# A nanobody against a LysR family regulator

This site asks a binder to cover greasy side chains and pair with exposed backbone while living among charges. On the target, a LysR family transcriptional regulator from Nocardioides, valines and leucines lie between helices and a strand, with arginines and glutamates around them.

Target: MTPPLTGARLSVSLAEIAAFIALVEHGGFTVAARELHLSQPGFSGRISRLERALGVRLVDRGVRRLTLTAEGRAFLPRARQIIESYAAGASVANG

Starting nanobody: QVQLVESGGGLVQAGGSLRLSCAASGATDRMKNITWFRQAPGKEREFVAAVVISSGSTTYLPSVKGRFTISRDNAKNTVYLQMSSLKPEDTAVYYCGGAWTDPNDPFTFDYYWGQGTQVTVSS

Co-folded model of the target and the binder:
Amino acid sequence: MTPPLTGARLSVSLAEIAAFIALVEHGGFTVAARELHLSQPGFSGRISRLERALGVRLVDRGVRRLTLTAEGRAFLPRARQIIESYAAGASVANG
Amino acid sequence: QVQLVESGGGLVQAGGSLRLSCAASGATDRMKNITWFRQAPGKEREFVAAVVISSGSTTYLPSVKGRFTISRDNAKNTVYLQMSSLKPEDTAVYYCGGAWTDPNDPFTFDYYWGQGTQVTVSS
């Protein structure tokens, strides 16, 4: 098994992980922020905090282009699994 | 070649209505979203409304919610912004923009914008 996560990586919130998923699902910062009912600076802050906590860049931002980095592409399915597992656990706990 | 062409702008009295059109062409099977922005003189570009192509989900700037409606005609690859109860503060150049998935990489989005259409609401 991998060693347990410690430090800054454990400070990542589910909201920050969900923001990264929304970025990809909605095709960019502007629409994703609106879908989550956030200002664009607030949404961008969630992405930046996730990247700092993971120690990697997840997205490359250009003027006319956005792409996932190799790390972003690798993290995305894990991010989805984390949210799915939480939702499954929360559903049981609430009900 | 991806192109976005706006039309339907003009001069209207306060309380009036306009319908803007954003005609999309090129690689329309890879459209991810279409978004309306506006920019008044001396102000930053402001989000107005968006539609996510896959889900049909729409979002609106709070100050226009209930007055503006974004809709899409899939057959014509055209997105509309129906503007009602217009106010002088809605005066701006309205742009449509959109995100397209790159043909070789589903994790890359290319953004395109039209030239804009002027909307002027007189008091």

Numbering is sequential along each chain, not by an antibody scheme. All structures and changes in binding here are computed, and none is measured.

At the start, the binder's CDR3 runs along the target's R64 to L68, pairing backbone with backbone, while CDR1, CDR2 and framework residues meet the target's H26 to E35. Each trial mutates the parent, the best design so far.

## Trial 1: F107A + Y112R

Introduced together, F107A + Y112R are predicted to impair binding severely. No reliable pose emerges. In the parent, CDR3's F107 lies against the target's L68, R73 and L76, whereas Y112 has no lasting contact. Removing the packed ring is the likelier cause, although the pair does not isolate it.

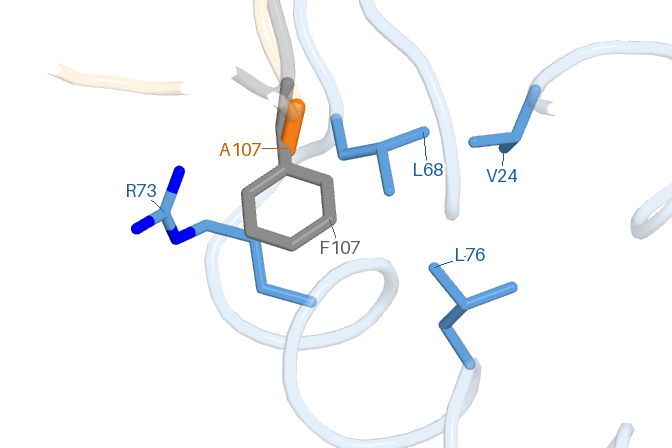
F107A beside the target's V24, L68, R73 and L76, with the old side chain gray, the new one orange and target residues blue. Throughout, dashed lines are the polar contacts of just the one model drawn; the discussion ignores those that don't recur across predictions.

## Trial 2: Y112K

Y112K roughly matches the parent in the prediction and is not kept. The lysine only grazes the target's R64, and the binder's K32 settles against target G27. Position 112 evidently tolerates a positive charge, which strengthens the suspicion on F107A.

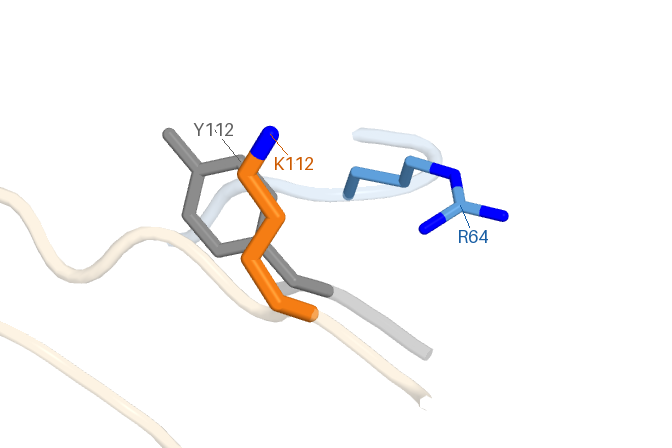
Y112K near the target's R64.

## Trial 3: F109W

In this model, F109W appears to leave the binder better at binding, and the variant becomes the parent. Tryptophan keeps phenylalanine's contacts with the target's V24, G27 and L66, including the backbone hydrogen bond to L66. The larger ring may fill this hydrophobic patch more fully. Elsewhere, binder F107 reaches target V24, T59 trades packing for a hydrogen bond with target E35, and A50 eases off target V31.

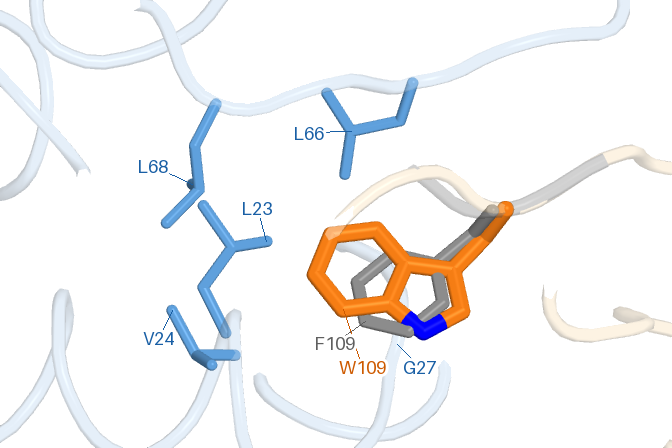
F109W among the target's L23, V24, G27, L66 and L68.

## Trial 4: S57G + D105G

Carrying S57G + D105G, the binder is expected to bind far worse than the parent. CDR2's S57 loses its hydrogen bond to the target's E35, and CDR3's D105 its salt bridge to the target's R73. Neither glycine makes a replacement contact, and both may loosen their loops. The cost cannot be divided between them.

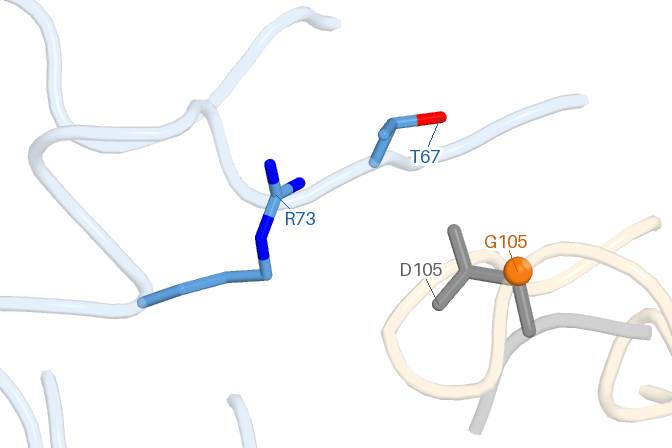
D105G near the target's T67 and R73.

## Trial 5: S54R + F107Y + D110H

Together, S54R + F107Y + D110H improve predicted binding, and all are carried forward. R54 in CDR2 stays clear of the target, as serine did. Y107 preserves the ring's packing and the backbone bonds to the target's T67 and L68, adding a hydroxyl that may suit an arginine-rich edge. H110 rests against target R65 where aspartate formed a salt bridge, and the binder's D102 also loses its bridge to R65. Meanwhile W109 reaches target L68, and T59 reverts to packing on target E35. These contacts do not clearly explain the gain or single out a mutation.

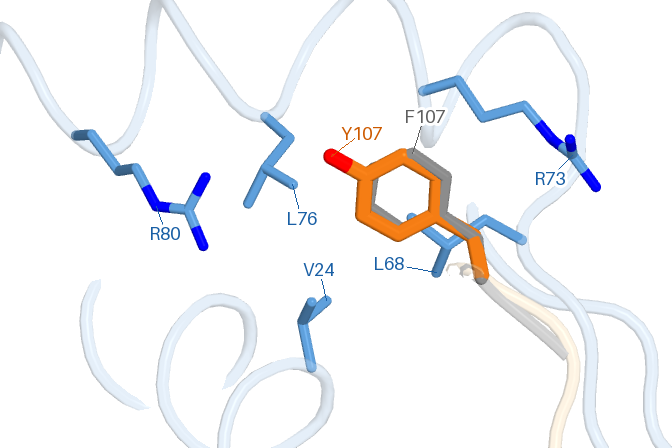
F107Y with the target's V24, L68, R73, L76 and R80.

## Trial 6: T59H + A99S

The variant with T59H + A99S outperforms the parent in the prediction and replaces it. In CDR2, H59 retains threonine's packing on the target's R34 and E35 and hydrogen-bonds to E35, while S57 gives up its own bond there. In CDR3, A99 only brushed target G27, but serine bonds to its backbone. Either new polar contact could contribute.

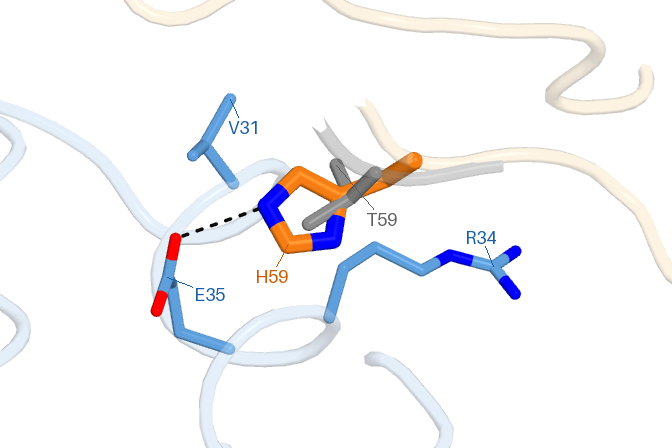
T59H beside the target's V31, R34 and E35.

## Trial 7: S99D + Y107T + Y111F

In this model, S99D + Y107T + Y111F appears to leave the binder far worse at binding. The complex cannot be placed with confidence, so any explanation rests on the parent. Aspartate replaces a hydrogen-bond donor beside the backbone of target G27, and threonine is too short to span the surface Y107 covers. F111 loses only a hydroxyl and seems the mildest change, but none is isolated.

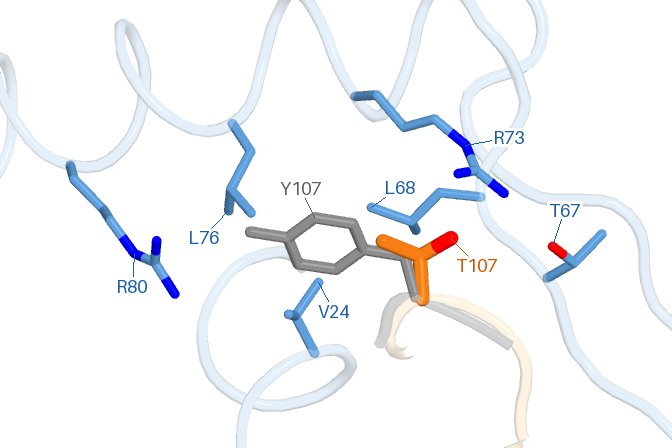
Y107T laid onto the parent's pose, near the target's V24, L68, R73 and L76.

## Trial 8: Y111V

Carrying Y111V, the binder is predicted to bind much like the parent, which stays. Valine gives up tyrosine's packing on the target's G28, R65 and L66, but still touches R64 and keeps the backbone hydrogen bond to it. The main chain at this CDR3 position appears to matter more than the ring.

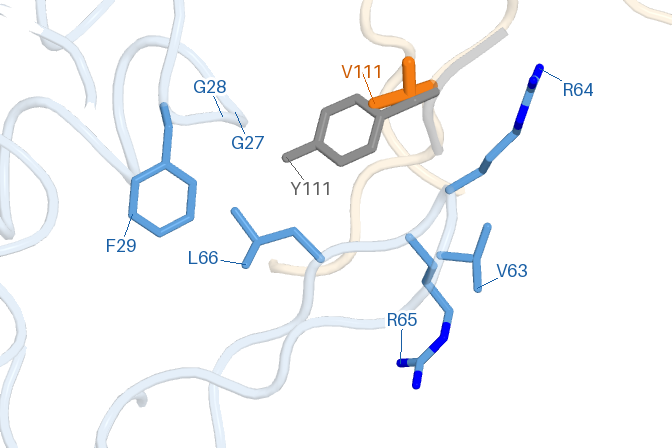
Y111V beside the target's G28, R64, R65 and L66.

## Trial 9: H59W + W109Q

When introduced, H59W + W109Q greatly weaken predicted binding. W59 extends its packing to the target's H37 but loses the hydrogen bond to E35. Q109 still pairs with the backbone of target L66 and touches G27, yet no longer packs on V24, L66 or L68. The binder's K32, V52 and Y107 lose contacts too. Uncovering the hydrophobic patch is a plausible cause, though W59 may share the responsibility.

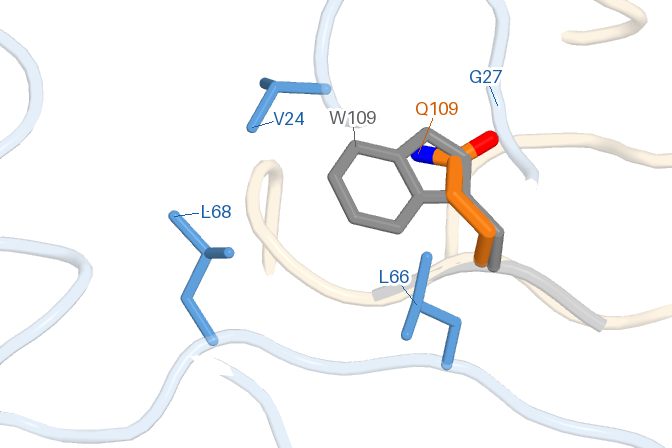
W109Q among the target's V24, G27, L66 and L68.

## Trial 10: N33T + D105M + W109R

The set N33T + D105M + W109R falls far below the parent in the prediction, and yields no dependable pose. In the parent, CDR1's N33 bonds to the backbone of target H26 and touches V31, which the shorter threonine may not reproduce. Methionine cannot form a salt bridge with target R73, and arginine brings charge to the patch W109 covers. Any of these could be costly.

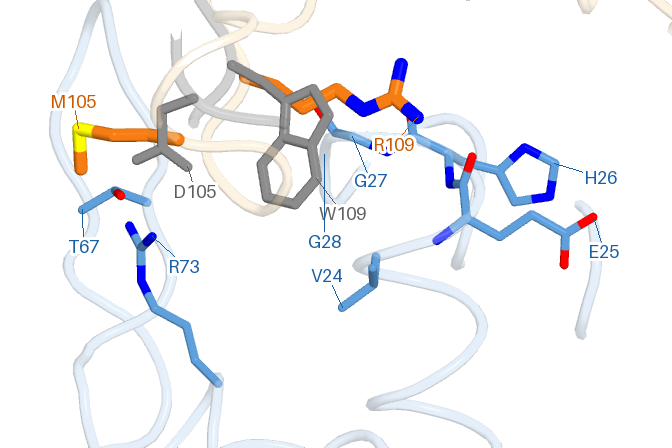
W109R and D105M laid onto the parent's pose, near the target's V24, G27, T67 and R73.

## Trial 11: W109F

In this model, W109F appears to leave binding no better or worse, so tryptophan stays. Phenylalanine loses the target's L68 but retains V24, G27 and L66, and binder K32 gains contact with G27. Tryptophan's advantage in trial 3 thus seems to depend on the surrounding sequence; here either ring serves.

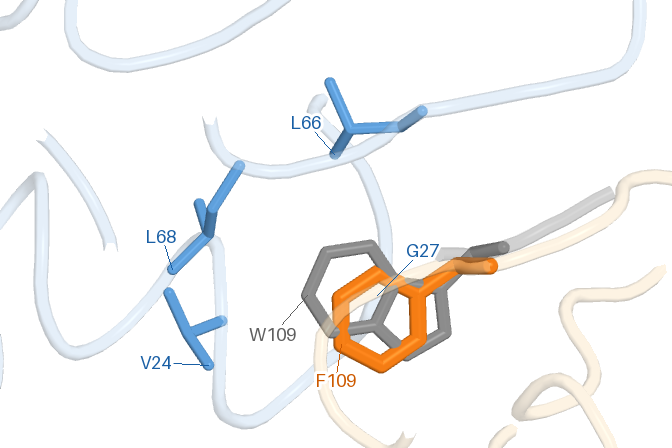
W109F among the target's V24, G27, L66 and L68.

## Trial 12: T108V

Carrying T108V, the binder is expected to bind about as well as the parent, which is retained. Valine has threonine's shape without its hydroxyl. It still packs on the target's T67, but loses the hydrogen bond to it and the contact with R65. The binder's Y107 also loses its backbone bond to T67. These interactions look dispensable.

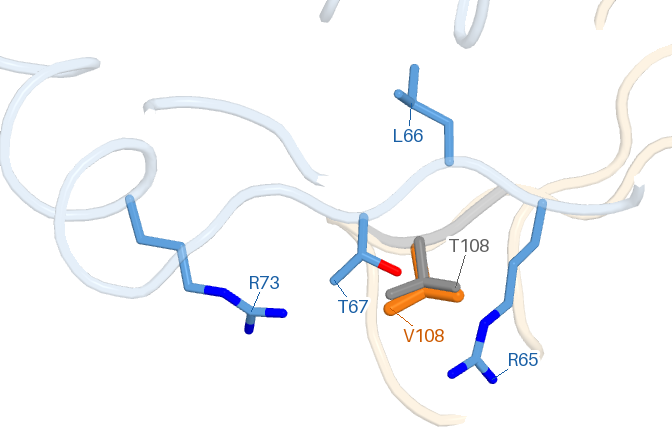
T108V near the target's R65, L66, T67 and R73.

## Trial 13: Y107H

Introduced alone, Y107H severely impairs predicted binding. No convincing pose remains, and this time position 107 must be responsible. Histidine is aromatic but smaller and more polar than tyrosine, and probably covers the target's V24, L68 and L76 poorly. That reading also fits the variants containing alanine or threonine here.

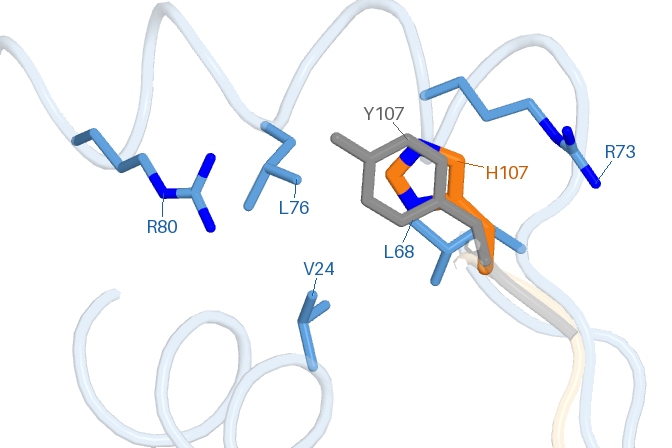
Y107H laid onto the parent's pose, with the target's V24, L68, R73, L76 and R80.

## Trial 14: S57W

S57W comes out level with the parent in the prediction and is not adopted. Like serine, tryptophan merely skims the target's E35, so its bulk adds little contact. The binder's H59 loses its hydrogen bond to E35 without evident cost, suggesting that this bond is not essential.

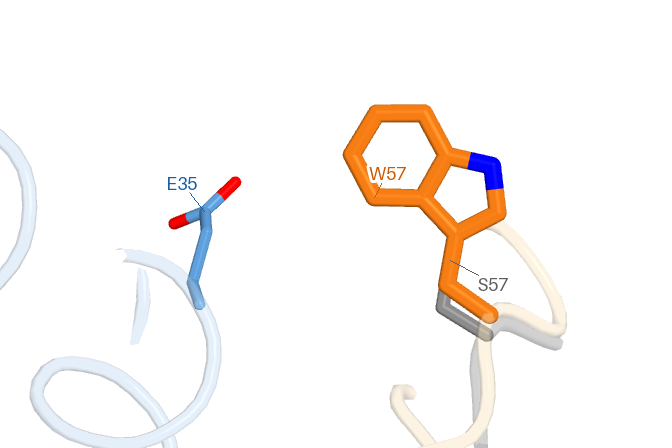
S57W near the target's E35.

## Trial 15: A50E + H59N + D105S

In this model, A50E + H59N + D105S appears to leave the binder much worse at binding. CDR2's A50 hardly met the target's V31; glutamate packs there and forms a salt bridge with R34, but sits close to the like charge of E35. N59 keeps the hydrogen bond to E35 while losing packing on it, and S105 abandons target R73. Binder V52 and S57 gain contacts with E35, but N33 loses its bond to target H26, and framework F37 and F47 leave target T30. Repulsion, displacement and the missing R73 bridge may all contribute.

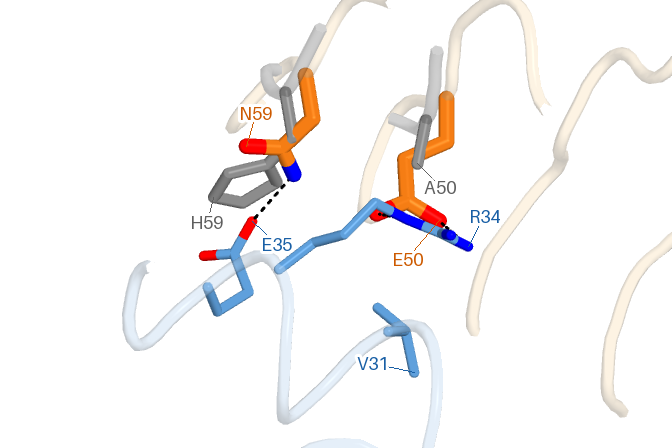
H59N and A50E beside the target's V31, R34 and E35.

## Trial 16: H110D + Y111M

Carrying H110D + Y111M, the binder is predicted to bind like the parent, which stands. The binder's D110 and D102 regain their salt bridges to the target's R65. Methionine keeps the backbone bond to target R64 and packs on R64 and L66, but not G28 or R65. Unless the mutations offset each other, charge pairing with R65 adds little.

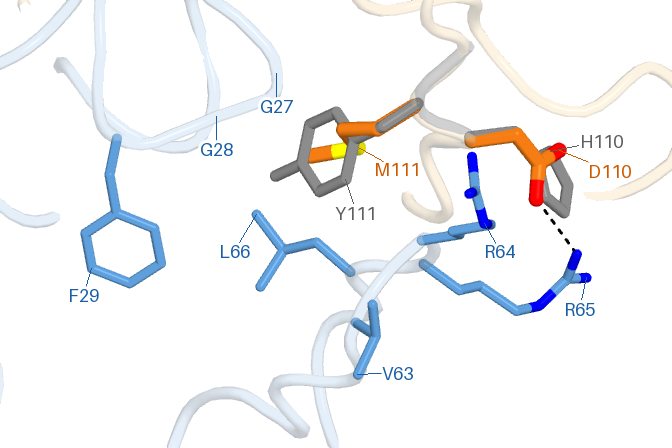
Y111M and H110D along the target's G28, R64, R65 and L66.

## What this target wants

The best design is that of trial 6, carrying S54R + T59H + A99S + F107Y + F109W + D110H. It is predicted to bind far better than the start, with a confidently modelled interface.

Final sequence: QVQLVESGGGLVQAGGSLRLSCAASGATDRMKNITWFRQAPGKEREFVAAVVIRSGSTHYLPSVKGRFTISRDNAKNTVYLQMSSLKPEDTAVYYCGGSWTDPNDPYTWHYYWGQGTQVTVSS

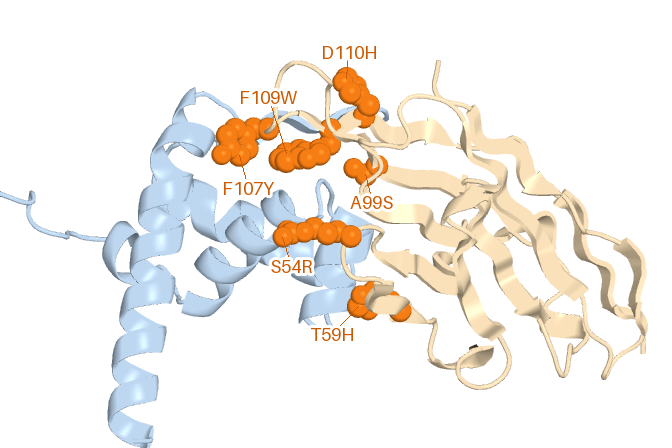
The final complex, with the target pale blue, the binder pale orange and side chains that differ from the start as orange spheres.

The predictions favor a CDR3 that pairs with the target's backbone at R64, L66 and L68 and lays large rings over V24 and the nearby leucines. Binder position 107 wants tyrosine or phenylalanine, and 109 tryptophan or phenylalanine. D105 is worth keeping opposite target R73: every variant lacking it fares far worse, though always alongside other mutations.

Around that core, the predictions favor H59 and S99 as a pair, with N33 against target H26 and F37 and F47 against target T30. Binder positions 57, 108, 110, 111 and 112 look more permissive. Avoid small or strongly polar replacements at 107 and 109, and be wary of an acid at 50, where a salt bridge to target R34 comes with E35 close by.